Mutations in a minibinder against integration host factor subunit beta

The target is integration host factor subunit beta from Bacteroidota.

Target sequence: MTKSEIVNEIAVRTGLEKTAIAETIDNFFVVVKNSMVSGSNIYLRGFGTFELKMRKTKVARNIKRNTSLVVPAHHVARFKPAKEFAAQIKESKILIDKL

Starting binder sequence: DDKDEVAAKIAAAKPEMLLYIIIKAAENDGSPEENRQIVRNYAKNPKTEVRKFLKDNDIDLSEKDIDKAAKLVKKHLKKMLG

Computed backbone of the complex, before any changes:
């Protein structure tokens, strides 16, 4: 499901103007990205947290060349679902039927 | 507080508040018109949501700046309503 499909689904469910929905979503993502690049986690009550995680320096193998590489320490972004959201996924009958 | 700093806080907060309102309307189990009415209700008195957001984020604004933020939120909610 793409952003455009999400915007369309919201517009169908609410009768709201697509362009205003899209603008709000785009501006939200701009704020989230800029804040995380600046070192902030994003806490969204009832939904989850966009978290910064640090990955330590590690040595990786280049199997093709039989050599080792140093992968420097860096940060990654991670989404941690809220407890209620994670429970909804775990208890989803549709998803359980796919196990 | 610095006028530019307040404007920056409002600009950063506005997309989250608007998205919250959109989500509330979209998640409601109702007709499109019933869900649209939720947005109309927020637009009638956006100060309640602005004050809640400021409290949740420990932002202290004057009543004048709260009024300004509420007008900006209301303007965008009206765009959504057409």
């Amino acid at each position: 499901m793409t952003k455009s499909e999400i915007v369309n689904e919201i517009a169908v469910r609410t009768g709201l103007e697509k362009t205003a929905i899209a603008e709000t979503i785009d501006n939200f993502f701009v704020v989230v990205k800029n804040s995380m690049v600046s070192g902030s986690n994003i806490y969204l009550r009832g939904f989850g947290t966009f978290e910064l995680k640090m990955r330590k320096t590690k040595v990786a193998r280049n199997i093709k060349r039989n050599t080792s590489l140093v992968v420097p320490a860096h940060h990654v972004a991670r989404f941690k679902p809220a407890k209620e959201f994670a429970a909804q996924i775990k208890e989803s009958k549709i998803l359980i039927d796919k196990l | 507080d610095d006028k530019d700093e307040v404007a920056a806080k409002i600009a950063a907060a506005k997309p989250e508040m608007l998205l919250y309102i959109i989500i509330k309307a979209a998640e409601n189990d109702g007709s499109p018109e019933e869900n649209r009415q939720i947005v109309r209700n927020y637009a009638k008195n956006p100060k309640t949501e602005v004050r809640k957001f400021l409290k949740d984020n420990d932002i202290d604004l004057s009543e004048k700046d709260i009024d300004k933020a509420a007008k900006l939120v209301k303007k965008h909610l009206k765009k959504m309503l057409g």

All structures and outcomes described here are model predictions, and none is an experimental measurement.

1. Our model estimates that M80H greatly diminishes binding. In the parent sequence, M80 on helix 4 lies against the target's L16, A20 and T24, while its backbone hydrogen bonds to that of target E17. With histidine there, the binder cannot be placed on the target with confidence. Methionine is long, flexible and nonpolar, and a rigid, more polar ring probably cannot fill this largely hydrophobic patch in the same way. M80 stays.

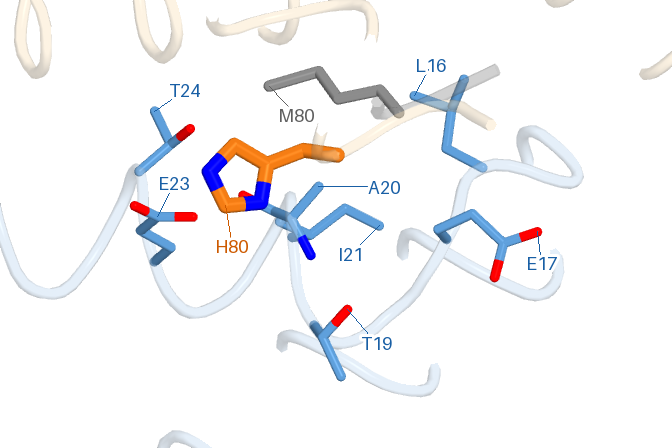
M80H laid onto the parent's pose, with the old side chain in gray, the new one in orange, and target residues including L16, E17, A20 and T24 in blue. Throughout, dashed lines are the polar contacts of just the one model drawn; the description keeps to bonds found in a majority of the models.

2. In silico, the affinity of the design carrying I22Q and L81A declines sharply relative to the parent sequence. The binder's I22, on helix 1, rests against target I10 and T24, whereas its L81, on helix 4, only grazes target L16. The double mutant has no reliable bound structure. Putting a polar amide into the hydrophobic contact at position 22 seems the likelier cause, but this design cannot separate the mutations. Neither is kept.

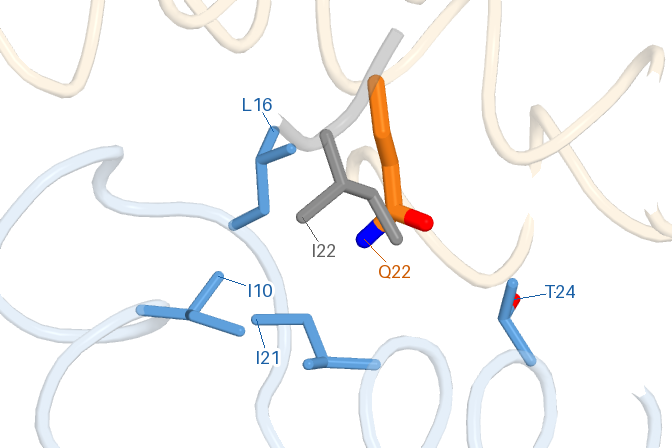
The I22Q mutation beside target residues I10, L16, I21 and T24.

3. The predicted annotation for I22E is affinity-reducing. This time the isoleucine that meets target I10 and T24 is changed alone, and again the model settles on no clear binding mode. A carboxylate is costly to remove from water unless a partner compensates for it, so glutamate is probably a poor match for a surface that accepts a branched hydrocarbon. The parent sequence is unchanged.

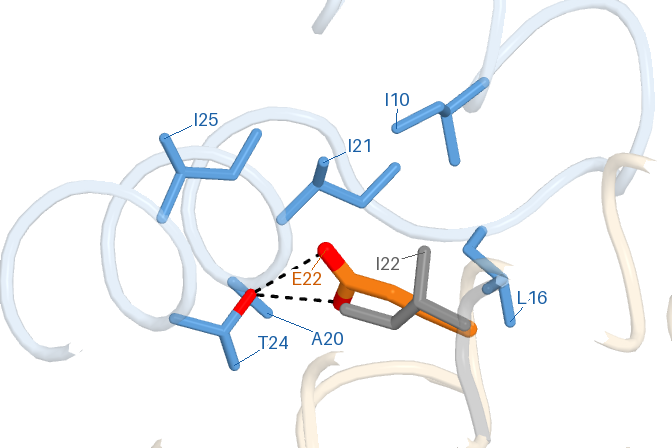
The I22E mutation among target residues including I10, I21, T24 and I25.

4. Relative to the parent sequence, D56Q is predicted to make the design a much poorer binder. D56, on helix 3 of the binder, makes only glancing contact with target R45, and the glutamine variant has no dependable placement. Neutralizing the aspartate might remove an attraction to the arginine, but so faint a contact does not explain so large a loss. D56 is retained.

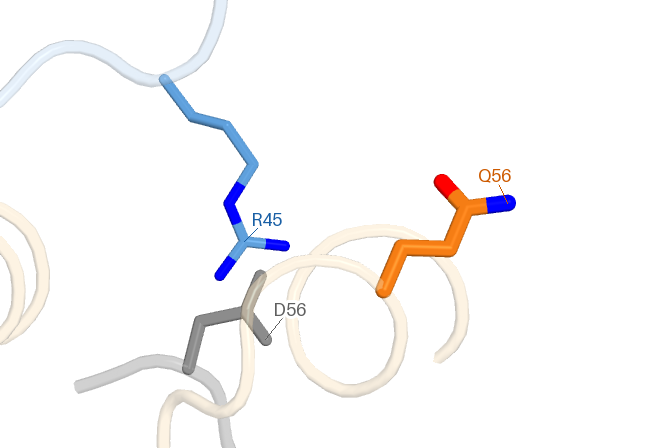
D56Q laid onto the parent's pose, with target residue R45.

5. Our model estimates that P15A boosts binding. The proline on the binder's helix 1 sits against target N27 and F28. The alanine meets target V31 instead, and farther along the helix the binder's I22 gains a contact with target I21. Proline lacks a backbone amide hydrogen and restricts local geometry, while alanine fits readily into a helix, so the mutation may let helix 1 settle more comfortably along the target. P15A joins the parent sequence.

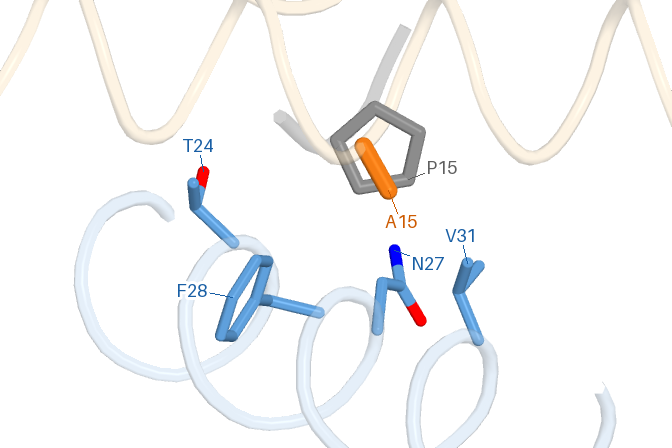
The P15A mutation with target residues T24, N27, F28 and V31.

6. In silico, the I22Y design's affinity falls far below that of the parent sequence. The binder's I22 now nestles among target I10, I21 and T24, and with tyrosine the bound arrangement becomes uncertain. Tyrosine offers plenty of nonpolar surface, but it is larger, flat and tipped with a hydroxyl. Together with the glutamate result, this suggests that the site selects for shape as well as hydrophobicity. I22 stays.

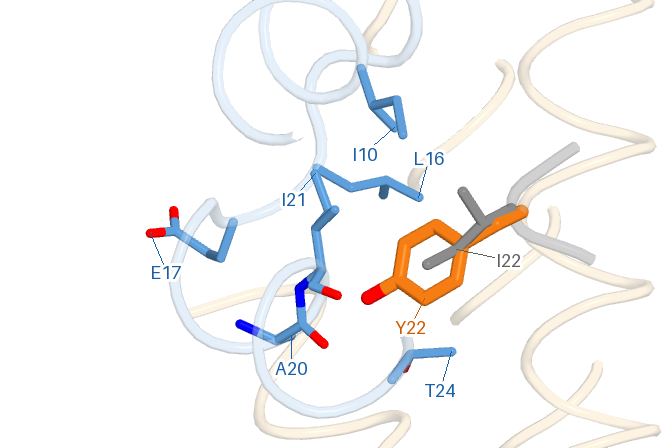
The I22Y mutation and nearby target residues, including I10, L16, I21 and T24.

7. The predicted annotation for R51K is roughly affinity-neutral. Neither arginine nor lysine at this position on the binder's helix 3 makes a lasting contact with the target. The exchange preserves a long, positively charged side chain, which is consistent with the lack of a clear effect. The mutation is not carried forward.

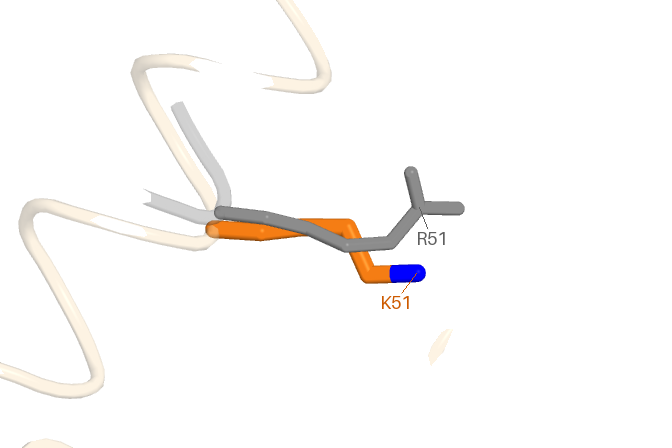
R51K with the parent binder laid onto the new pose and no target residue near enough to draw.

8. Relative to the parent sequence, A26K yields a far poorer binder in the model. A26, on the binder's helix 1, lightly brushes target I10, R13 and T14, and the lysine variant cannot be docked with any certainty. A small residue with light contacts can still mark a place where the chains come close. Lysine may crowd that space, and it would also bring a positive charge near target R13. The alanine is kept.

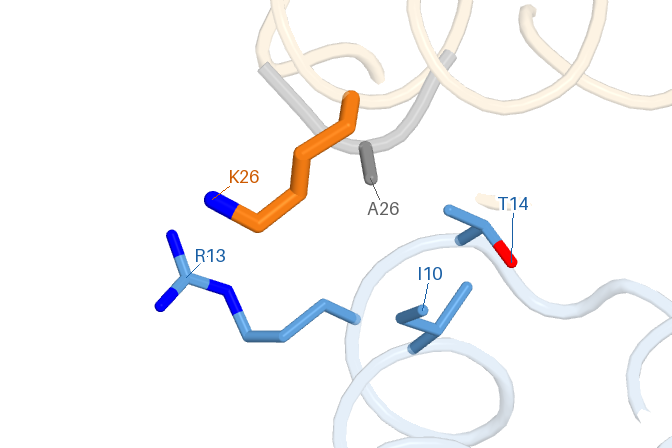
The A26K mutation facing target residues I10, R13 and T14.

9. Our model estimates that E16L and A25G, both on helix 1, together diminish binding. The binder's E16 only skims target F28 in the parent sequence, and leucine makes fuller contact with that ring. At binder position 25, alanine grazes target T14, and glycine grazes both R13 and T14. Elsewhere, binder A15 gains target N27 and binder A26 gains target R13, but binder M80 loses target T24. Glycine's tendency to destabilize helices, or the looser seating of M80, might outweigh the added contacts, though the loss cannot be assigned to either mutation. Both are dropped.

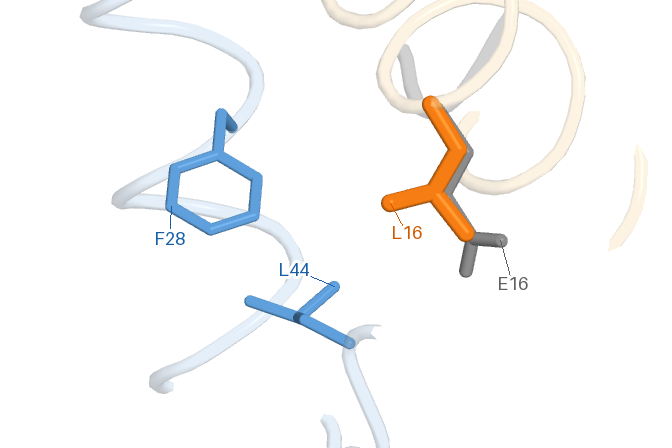
The E16L mutation next to target residues F28 and L44.

10. In silico, the design combining I22H and A25N has much lower affinity than the parent sequence. Before the change, binder I22 engages target I10, I21 and T24, and binder A25 just reaches target T14. Afterward there is no trustworthy complex to inspect. Both mutations add polarity to helix 1, and the result fits a preference for an aliphatic residue at position 22, although the asparagine may contribute too. The parent sequence stands.

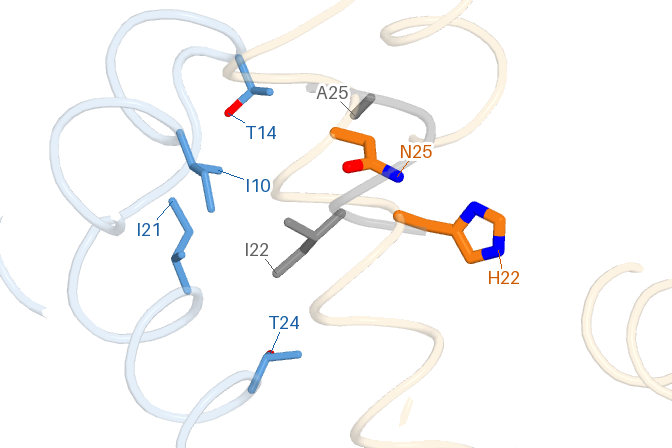
I22H and A25N laid onto the parent's pose, with target residues I10, T14, I21 and T24.

11. The predicted annotation for M80G is strongly affinity-reducing. Glycine preserves the backbone hydrogen bond to target E17 but gives up methionine's contacts with target L16, A20 and T24. The changes spread: binder I22 loses target I10 and I21, and binder N35 loses its packing against target T14, although binder L19 picks up target T24. The backbone bond is evidently not enough. As with histidine, the likely problem is the loss of a nonpolar side chain that fills this patch and helps seat the other helices. M80 stays.

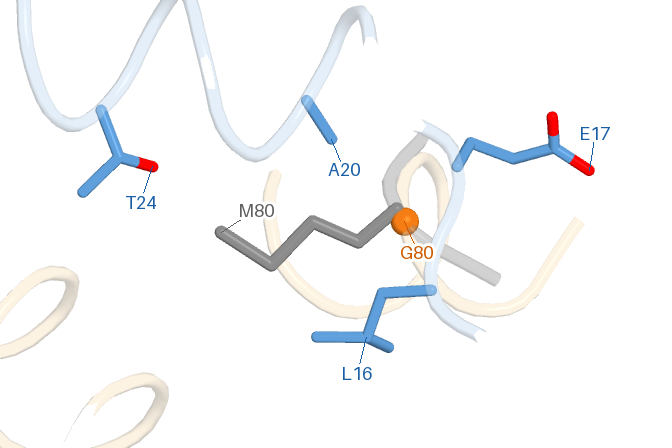
The M80G mutation with target residues L16, E17, A20 and T24.

12. Relative to the parent sequence, H76Q is predicted to make the design a better binder. H76, on the binder's helix 4, leans on target A20 and E23 and hydrogen bonds to target T24 and the backbone of A20. Glutamine keeps those hydrogen bonds and adds one to target E23. Its flexible amide can both donate and accept, which may suit this cluster of polar groups better than a ring does. On helix 1, binder A15 gains target F28 and binder L18 gains target T24, while binder I22 loses target I21. H76Q is carried forward.

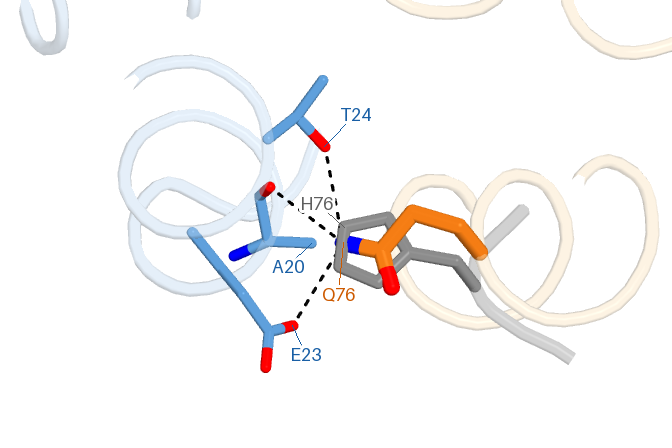
The H76Q mutation beside target residues A20, E23 and T24.

13. Our model estimates that A12L and K24E, both on helix 1, together boost binding. The binder's A12 scarcely reaches target V31, whereas leucine fits against both V31 and I42. Binder position 24 has no persistent target contact as either lysine or glutamate. The binder's E16 and Y20 also gain contacts with target L44, and Y20 hydrogen bonds to the backbone of target R45, while binder L18 loses target T24. Extending the hydrophobic interface onto the target's strand is a plausible explanation, but the charge reversal is not tested separately and could help indirectly. Both mutations enter the parent sequence.

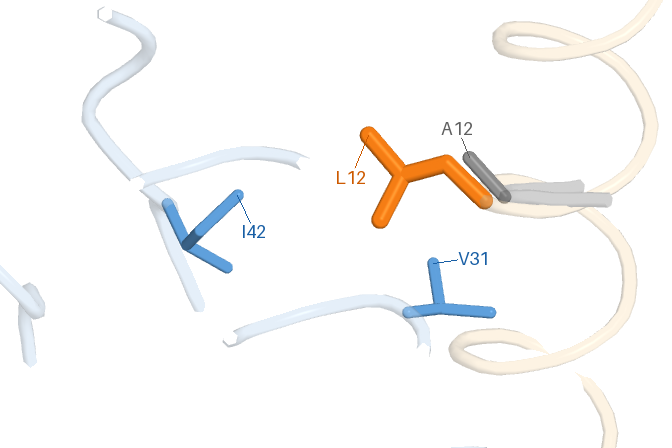
The A12L mutation with target residues V31 and I42.

14. In silico, the affinity of the design with E16I and I22Q declines relative to the parent sequence. Isoleucine at binder position 16 keeps glutamate's contact with target L44 and adds target F28, while binder A15 loses its own contact with that ring. The parent's I22 is modelled here against target I10, I21 and T24. Glutamine retains the latter two and hydrogen bonds to the backbone of target I21, but no longer meets I10. The new bond may not repay the cost of burying an amide, in line with the other designs at position 22, though E16I could share responsibility. Neither mutation is kept.

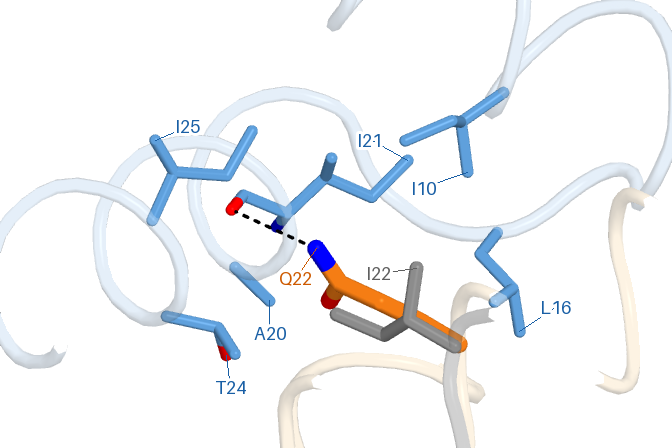
The I22Q mutation among target residues including I10, A20, I21 and T24.

15. The predicted annotation for E5T is essentially affinity-neutral. Position 5 lies early in the binder's helix 1 and has no stable contact with the target before or after the mutation. Losing a negative charge and shortening the side chain appear to matter little here. The parent sequence keeps E5.

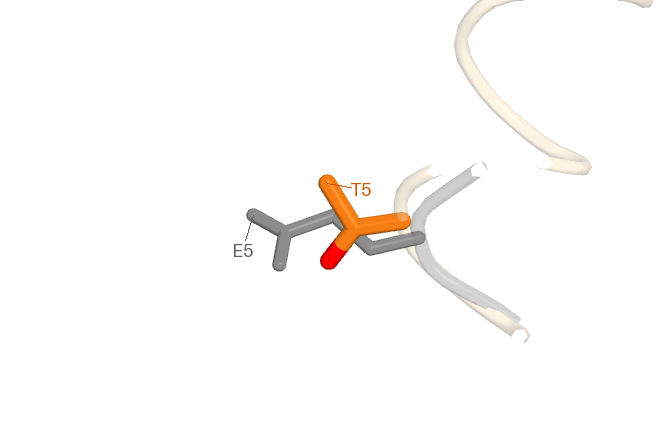
The E5T mutation, with no target residue close enough to be shown.

16. Relative to the parent sequence, Y20E and A26Q together give a much poorer predicted binder. Y20, on the binder's helix 1, lies against target L44 and hydrogen bonds to the backbone of target R45, and glutamate holds neither contact. The binder's A26 by now sits against target I10 and makes a backbone hydrogen bond to target R13, whereas glutamine simply rests against R13. The helix thus loses contacts at two separate places, probably through removing an aromatic ring at one and adding bulk at the other. Their shares of the loss are unknown, and both mutations are discarded.

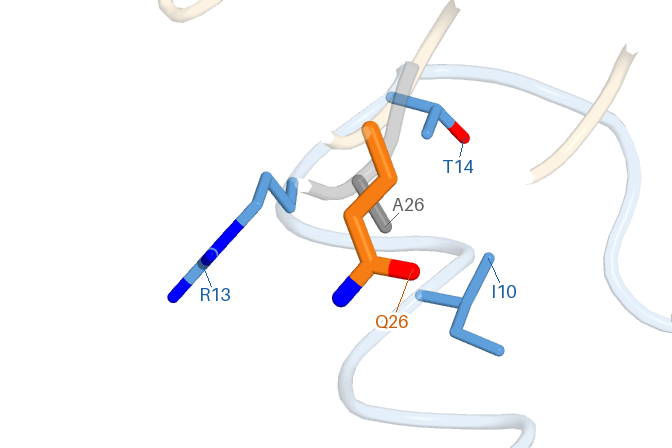
The A26Q mutation facing target residues I10, R13 and T14.

17. Our model estimates that N28I diminishes binding. This binder loop position has only marginal contact with target R13 as either asparagine or isoleucine, so the local contacts do not explain the result. Elsewhere, binder I22 loses target I21. Asparagine can adopt turn conformations that are unfavorable for beta-branched isoleucine, so the mutation may disturb the loop following helix 1. N28 stays.

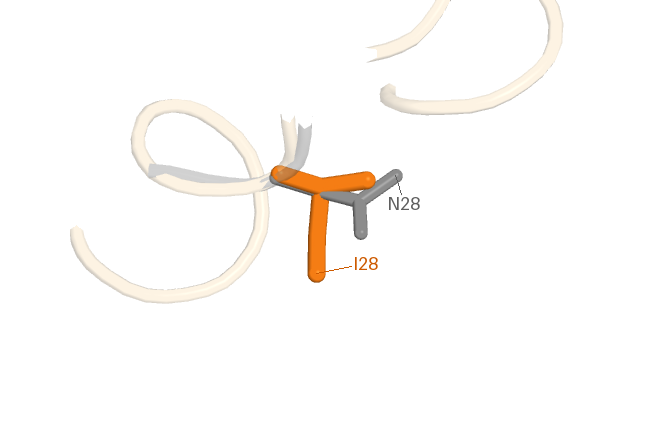
The N28I mutation, with no target residue near enough to draw.

18. In silico, the A26S design's affinity is about on par with the parent sequence. Serine keeps the backbone hydrogen bond to target R13 but loses alanine's contact with target I10, and binder I22 loses target I21. Set beside the lysine and glutamine designs, this suggests that small size matters more at binder position 26 than strict hydrophobicity. The mutation is not adopted.

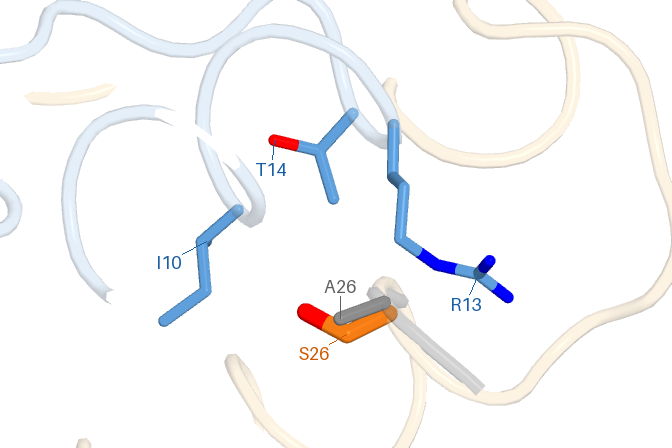
The A26S mutation with target residues I10, R13 and T14.

The best design overall is design 13, which carries A12L, P15A, K24E and H76Q. It is predicted to bind far better than the starting sequence, and its interface is modelled with confidence.

Final binder sequence: DDKDEVAAKIALAKAEMLLYIIIEAAENDGSPEENRQIVRNYAKNPKTEVRKFLKDNDIDLSEKDIDKAAKLVKKQLKKMLG

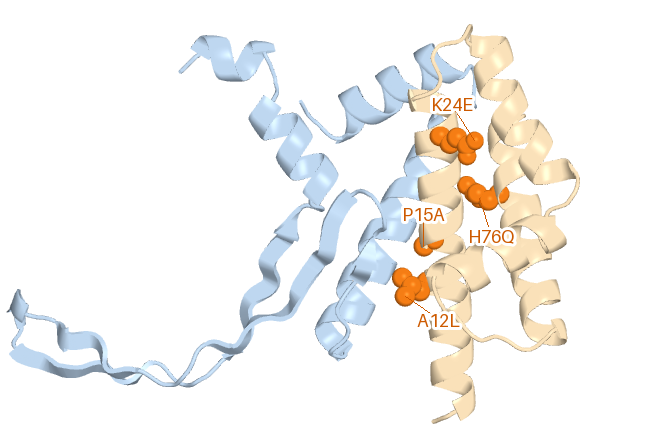
The whole final complex, with the target in pale blue, the binder in pale orange, and the side chains from A12L, P15A, K24E and H76Q as orange spheres.

The predictions favor a binder that covers this target's hydrophobic surface with closely fitting nonpolar side chains. The best-supported anchors are binder I22, against target I10, I21 and T24, and binder M80, against target L16, A20 and T24. Every design that replaces either has lower predicted affinity, although close relatives such as leucine are untested. Along helix 1, alanine is preferred to proline at position 15, and L19 covers target F28. The favored design also reaches target V31 and I42 through L12, introduced together with E24, and target L44 and the R45 backbone through Y20.

Around that core, the predictions favor polar groups with specific partners. Binder position 76 does better with glutamine than histidine, bonding to target E23, T24 and the A20 backbone. In the final complex, binder K79 forms a salt bridge with target E23, while helix 2 contributes hydrogen bonds from N35 and R36 to the target backbone and packing from P32 and V39. None of these supporting positions is tested by mutation.

The predictions also favor keeping binder position 26 small, as alanine or serine, and retaining N28 and D56 despite their faint contacts. They argue against polar, charged or aromatic residues at binder position 22, histidine or glycine at 80, and long side chains at 26, where the binder approaches target I10, R13 and T14.